# Side-chain substitutions in a minibinder against TP_0599

The target was the uncharacterized protein TP_0599 of *Treponema pallidum*.

Target sequence: MMQLRCACERVFDIEHETVISLDEHPEFVARIQQGDFLSYQCPACGARIRAEIKTEFVWHAKNVHLLLVPERERLRCLAFCAGMHMSDGDSADFCEPFVLREHQTPVIGYAELADRVAILAWDLNPEIVEAVKFFVLEGAPHLGDKRVSCFFERCVGDTGSRVMELHVYGIREQQTAIMPVPMNVYERVERERGKQAELFEALYVGAYLSYKNVFTDA

Starting binder: MRFSEEFYKELLKKFEEAVEKVKERLKKGEKPEVIGRMEFDGKEYEIEVDEDGFADLFEVSDDGEKKPLAVFILNLV

This is the structural model for those sequences.
């Protein structure tokens, strides 16, 4: 039993499961990617609310337990992953301490959940995809001082001509740009992983994996 | 917006052509923006690629109106 607060100030109960099996519900994979998941209607004003509820997604076929961390808890999650403690002032809106269990892989916010689920659905290695995102964004210096977000959408094409379709936000207002990346870029990054150990370490803050971790020194 | 695989393959070929032209114009000090055309399944499309690798895709209707479909980021290097 969980409660949501609408912008109209109505508080209402929702039925949701805190642990969801993607093995038992493979149709949820597509719904997550389409933005048609964790969406509820306010009984007072009829508005639809995407609820970023802390939820574990169990996916044995991909050997992963994803923990969706609500965006408002981003700093708490990052601090925990870094081995730091958040003070009482930072937890004023939270009744419980933030906890990440050893088997859980955190994704912060719905967009990161959809991204990671898409990567795993295509049987790609999330570490390699995050490294690819870093390289293609670093190779585009006109984007380097912008707060862009890069997400994996899908692969297109047959073996030998496959392209990774990445979506980039934050360049043009209210518009997503598409960055097609040849699959051989992924394959090269994968082959050269051992020569890039420092980069792959920099992708992580504890258990949290993101290409943005390499850029956030600023 | 999702494009069919056949459309995507043809579009990428046109992008490669446009990118090479952008590179040539930059070397010559000319206006770098390249406008290309593509026909697919009886419909006409226009692409506009600039020096930063931004590529705008338009659908061209029968009356000549251009309808924006998508923006791409291409690697010029």
């Amino acid at each position: 039993m969980m409660q949501l607060r609408c912008a109209c100030e109505r508080v209402f109960d929702i039925e949701h499961e805190t642990v969801i099996s993607l093995d038992e519900h493979p149709e949820f994979v597509a719904r997550i990617q389409q933005g048609d998941f964790l969406s509820y209607q306010c009984p007072a004003c009829g508005a639809r609310i995407r609820a970023e509820i802390k939820t574990e997604f169990v996916w044995h076929a991909k050997n992963v337990h994803l923990l969706l961390v609500p965006e408002r808890e981003r700093l708490r999650c990052l601090a925990f992953c870094a081995g730091m403690h958040m003070s009482d002032g930072d937890s004023a809106d939270f009744c419980e301490p933030f906890v990440l269990r050893e088997h859980q892989t955190p994704v912060i916010g719905y967009a990161e959940l959809a991204d990671r689920v898409a990567i795993l659905a295509w049987d790609l290695n999330p570490e390699i995809v995050e490294a690819v995102k870093f390289f293609v964004l670093e190779g585009a210096p006109h984007l380097g001082d912008k707060r862009v977000s890069c997400f994996f959408e899908r692969c297109v094409g047959d073996t030998g001509s496959r392209v990774m379709e990445l979506h980039v936000y934050g360049i043009r207002e209210q518009q997503t740009a598409i960055m097609p990346v040849p699959m051989n870029v992924y394959e090269r990054v994968e082959r050269e992983r051992g020569k890039q150990a420092e980069l792959f370490e920099a992708l992580y803050v504890g258990a949290y994996l993101s290409y943005k971790n390499v850029f956030t020194d600023a | 917006m999702r494009f069919s695989e056949e459309f995507y393959k043809e579009l990428l070929k046109k992008f490669e052509e446009a990118v090479e032209k952008v590179k040539e114009r930059l070397k010559k000090g000319e206006k770098p923006e390249v406008i290309g055309r593509m026909e697919f399944d009886g419909k006409e499309y226009e692409i506009e690629v600039d020096e930063d690798g931004f590529a705008d895709l338009f659908e061209v209707s029968d009356d000549g109106e251009k309808k924006p479909l998508a923006v791409f980021i291409l690697n010029l290097v």

All structures and binding effects described here were predicted by computation, not measured.

## Round 1: K9M/D52Y

On the binder, K9 in helix 1 formed a salt bridge with target D158, and loop residue D52 lay against target H142. Replacing both left the ranking about the same, and the starting design remained the running best. M9 rested on target V156 and G157 while Y52 kept the H142 contact, so nonpolar packing may have offset the lost charge pair.

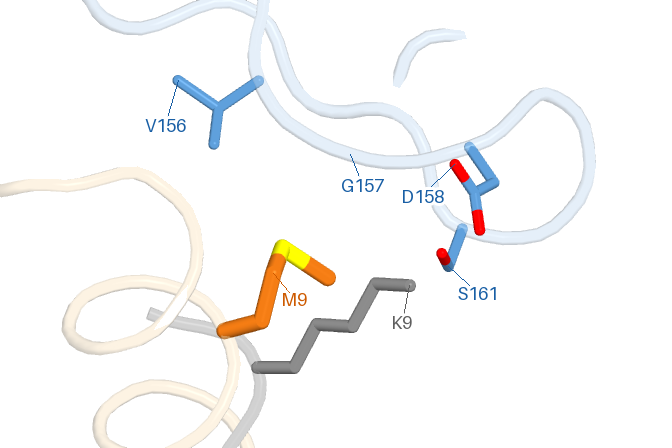
K9M near target V156, G157 and D158, with the old side chain gray, the new one orange and target residues blue. In every panel, a dashed line is a polar contact in that particular model; the text counts only contacts that most of the models share.

## Round 2: R2K/D56Q/V71F

Binder loop residue R2 paired with target E153, D56 in strand 3 paired with target R172, and V71 in strand 4 hydrogen-bonded backbone to backbone with target I178. Predicted binding hardly changed, and the substitutions were dropped. Both salt bridges disappeared, perhaps balanced by F71 settling against target R172, Q175 and A177.

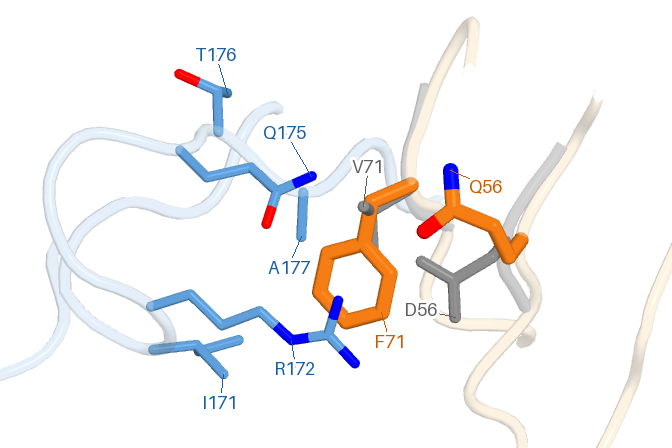
V71F and D56Q near target R172, Q175 and A177.

## Round 3: E5D/V71I

E5 in binder helix 1 touched target V156 near the like-charged D158, while V71 held the backbone of target I178. The variant ranked level with the running best and was set aside. D5 avoided the charge repulsion and I71 reached target R172, Q175 and A177, though binder D52 lost its hydrogen bond, possibly cancelling any gain.

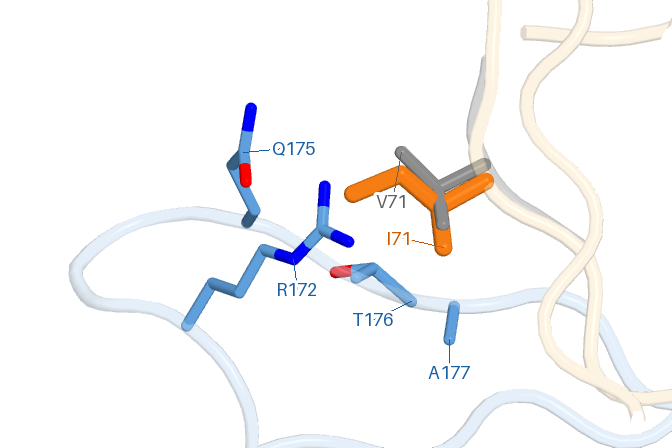
V71I beside target R172, Q175 and A177.

## Round 4: E5F/F72S

Binder E5 met target V156, and F72 in strand 4 covered target I178 and P180. This pair was predicted to bind far worse and was discarded. F5 spread across target V156, G157 and S161 through V163, but the binder shifted, breaking polar links to target R154, D158 and H142. Either added bulk at position 5 or the missing ring at 72 could have been responsible.

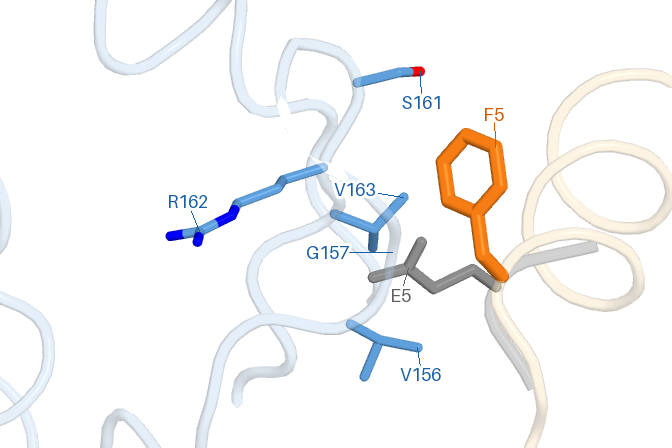
E5F near target V156, G157 and V163, with the old binder laid onto the new pose.

## Round 5: D56N/K67E/V71I

Binder D56 paired with target R172; in strand 4, K67 had no lasting target contact and V71 bonded to target I178. The ranking scarcely moved, and nothing was kept. N56 and E67 made no steady contact, while I71 met target I171, Q175 and A177. Binder D50 and D52 took over the pairing with R172, which may have made D56 dispensable.

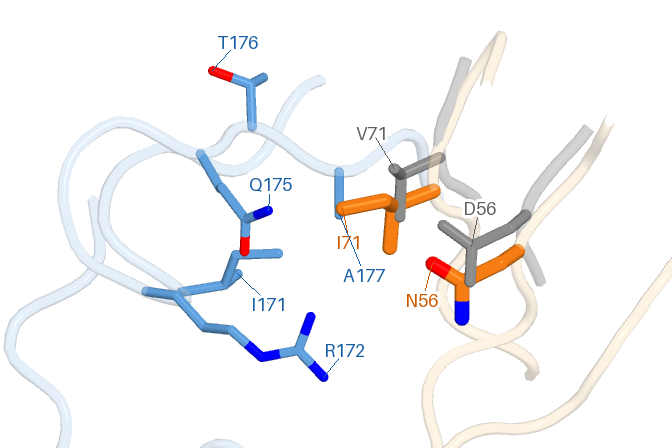
V71I and D56N near target I171, R172 and Q175.

## Round 6: Y8M

Y8 in binder helix 1 leaned on target V156 and hydrogen-bonded to target E165. With methionine there, the design was predicted to bind better and became the running best. M8 only grazed target R154, V156 and E165, but binder F3 gained contact with target I178, and binder K9 with target G157. A slimmer, flexible, nonpolar side chain may have let its neighbors settle, outweighing the lost hydrogen bond.

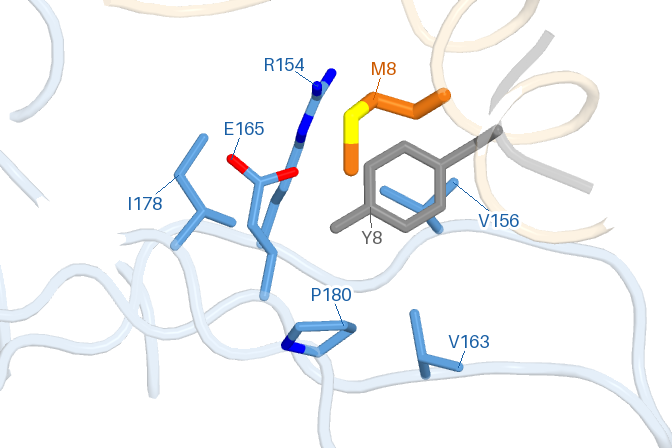
Y8M among target R154, V156, E165 and I178.

## Round 7: K27R/D52Y

K27 in binder helix 1 had no steady partner, and D52 now only brushed target H142. The result ranked alongside the running best and was not retained. R27 stayed out of the interface, while Y52 lay against H142 and made a backbone hydrogen bond to it, apparently to little benefit.

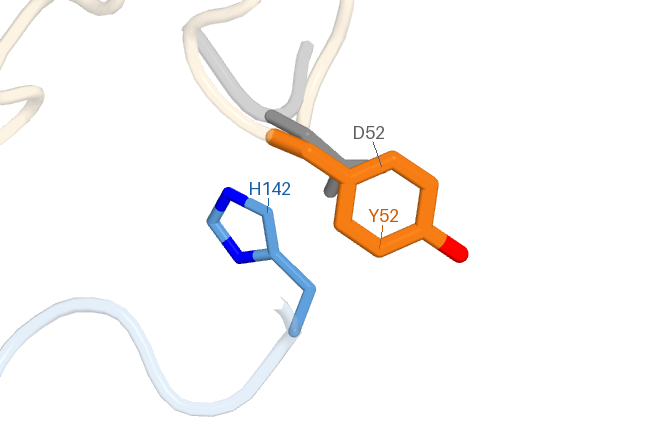
D52Y beside target H142.

## Round 8: M8Y/V71I

Binder M8 skimmed target R154, V156 and E165, and V71 bonded to target I178. The variant ranked far lower, so the running best stood. Y8 regained its hydrogen bond to E165 and I71 met target R172, Q175 and A177, but binder K9 and L12 lost their contacts with target G157 and V163. Since V71I had appeared in neutral variants and Y8M alone had helped, the returning tyrosine was the likelier cause.

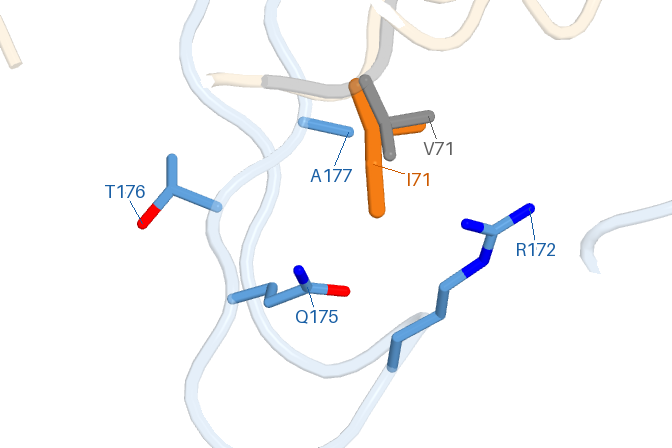
V71I with target R172, Q175 and A177.

## Round 9: I73V

I73 in binder strand 4 nestled among target L143, I171, A177 and M179. Shortening it made little difference to predicted binding, and isoleucine stayed. V73 kept L143, M179 and the backbone bond to target I178, which seemed sufficient.

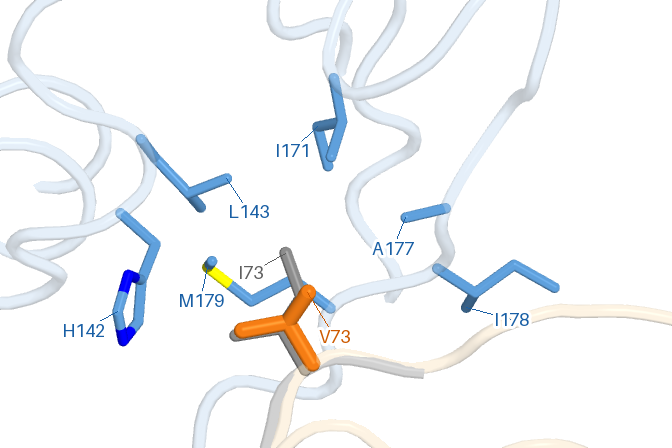
I73V among target L143, I171, A177 and M179.

## Round 10: D52L

Binder D52 made only glancing contact with target H142. Leucine ranked about equally and was not adopted. It engaged H142 just as lightly, suggesting that this loop position contributed little.

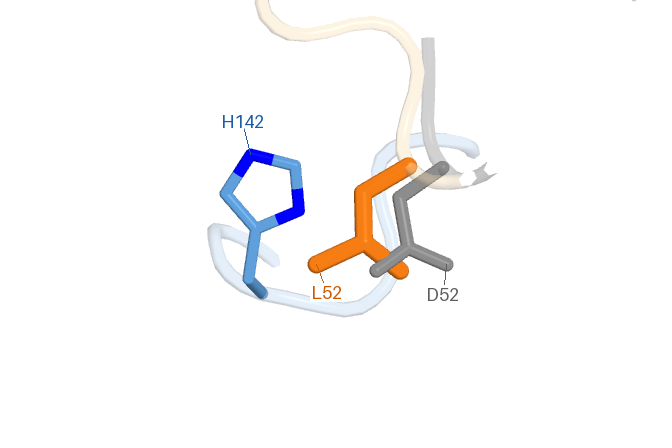
D52L beside target H142.

## Round 11: K9M/D52Y

With M8 now in place, binder K9 touched target G157 and paired with D158, while binder D52 sat at the edge of target H142. The design ranked slightly higher and became the running best. M9 lay along target V156, G157 and S161, and Y52 against H142. Methionine may have suited that uncharged patch, but neither substitution was tested alone, and their neutral result in round 1 suggested a dependence on M8.

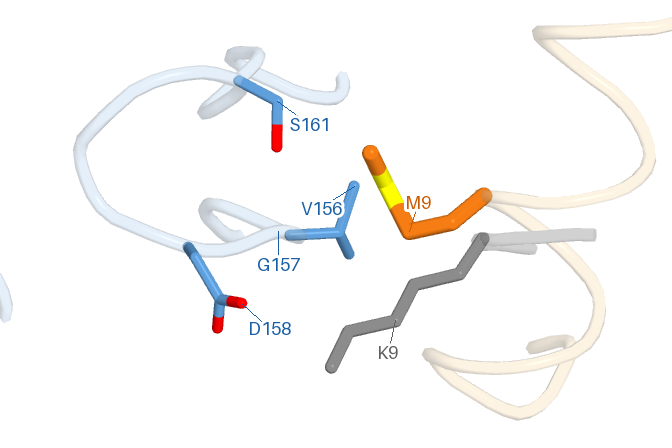
K9M near target V156, G157, D158 and S161.

## Round 12: F54L/E59L/N75L

In binder strand 3, F54 rested on target H142 and E59 lacked a steady partner, as did loop residue N75. Together the leucines were predicted to bind slightly better, and all were carried forward. L54 only brushed target R172, L59 made no lasting contact, and L75 reached target V136 and V181. That hydrophobic contact was a plausible source of the gain, although binder D56 also regained its salt bridge to R172 and no substitution was isolated.

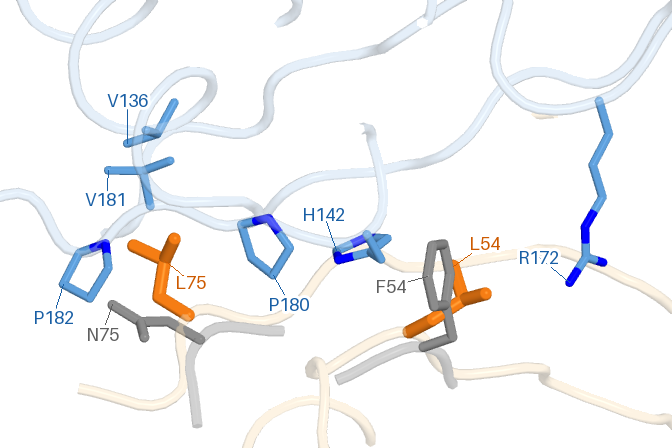
N75L and F54L with target V136, H142, R172 and V181.

## Round 13: I73K

Binder I73 now contacted target V168, I171, A177 and M179. Lysine left the ranking essentially unchanged and was not kept. K73 preserved contact with I171 and M179 and the backbone bond to target I178, its aliphatic stem probably standing in for isoleucine.

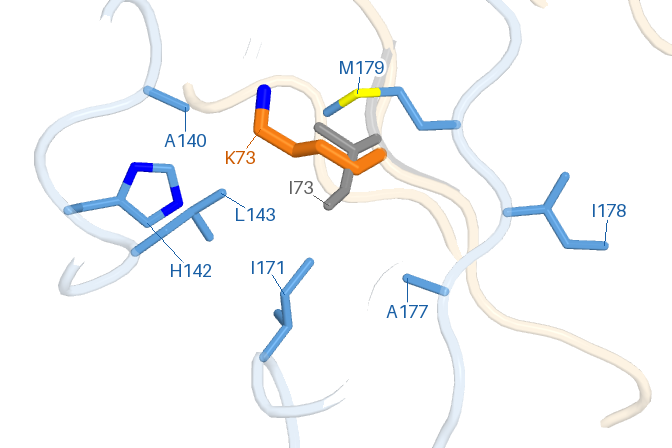
I73K near target I171, I178 and M179.

## Round 14: M8K/V71Q

Binder M8 lightly touched target R154, E165 and I178, while V71 lay against target R172, Q175 and A177. Predicted binding was far worse, and both substitutions were rejected. K8 formed a salt bridge with E165 but approached the positive R154, and binder R2 lost its hold on target E153 and R154. Q71 kept its backbone bond and R172 but left Q175 and A177. Charge repulsion, reduced packing or both may have caused the drop.

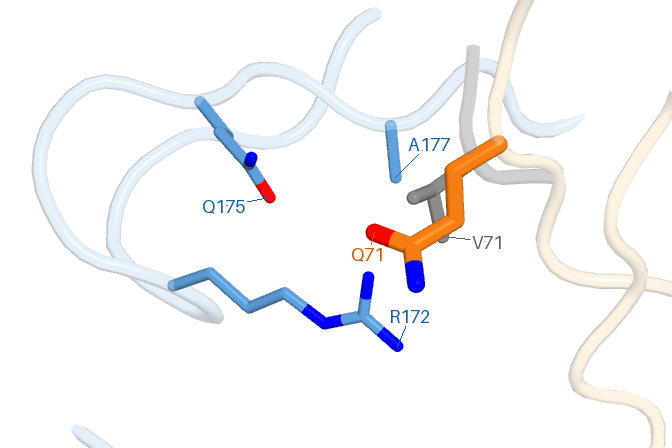
V71Q beside target R172, Q175 and A177.

## Round 15: F72L

F72 in binder strand 4 sat against target I178. Leucine ranked far lower, so phenylalanine remained. L72 still touched I178, so its own contacts did not explain the loss. Elsewhere, binder E5 let go of target V156 and G157, and binder I73 of target I171, hinting that the ring helped position both helix and strand.

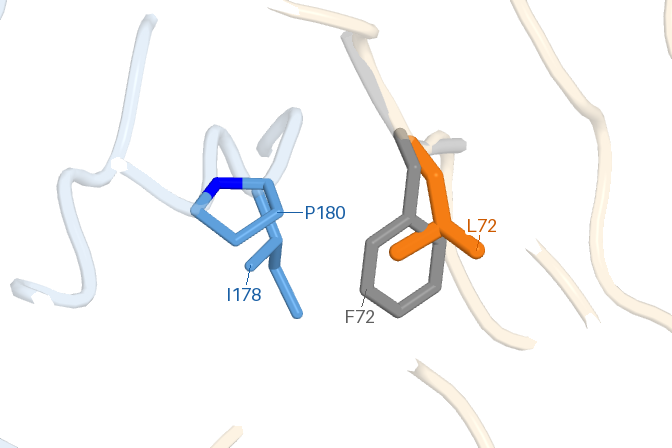
F72L beside target I178 and P180.

## The final design

The best design came from round 12, carried Y8M/K9M/D52Y/F54L/E59L/N75L, and was predicted to bind far better than the start, with a confidently modelled interface.

Final binder: MRFSEEFMMELLKKFEEAVEKVKERLKKGEKPEVIGRMEFDGKEYEIEVDEYGLADLFLVSDDGEKKPLAVFILLLV

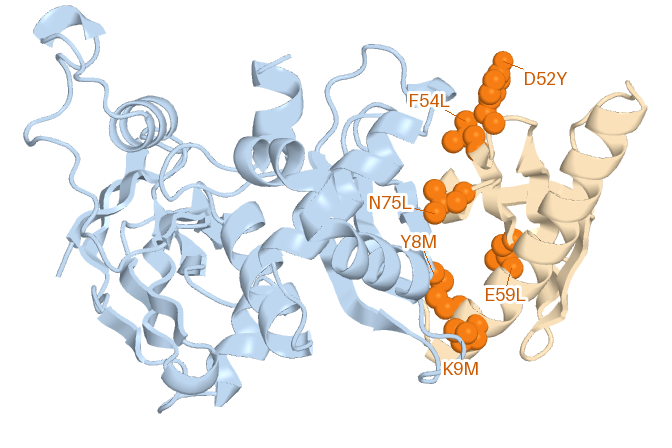
The final complex, with the target pale blue, the binder pale orange and side chains that differ from the start as orange spheres.

## What the predictions favored

The modelled interface centered on binder positions 71 to 74, which paired with the backbone of target I178 and covered the nonpolar residues around it. The predictions favored phenylalanine at 72, whereas 71 accepted several hydrophobic side chains and 73 tolerated valine or lysine.

Along helix 1, binder E5, M9 and L12 covered target V156, G157, V163 and P180. Flexible, nonpolar methionine at position 8 gave the clearest gain, while M9 with Y52, and L75 with L54 and L59, helped slightly as groups. Binder F3 held target R154 and I178. Binder R2 and D56 supplied salt bridges that appeared replaceable, and position 52 was permissive.

The predictions argued against smaller side chains at 72 and against tyrosine at 8, despite its hydrogen bond to target E165. Lysine at 8, glutamine at 71 and phenylalanine at 5 were also suspect, though each was tested only in combination.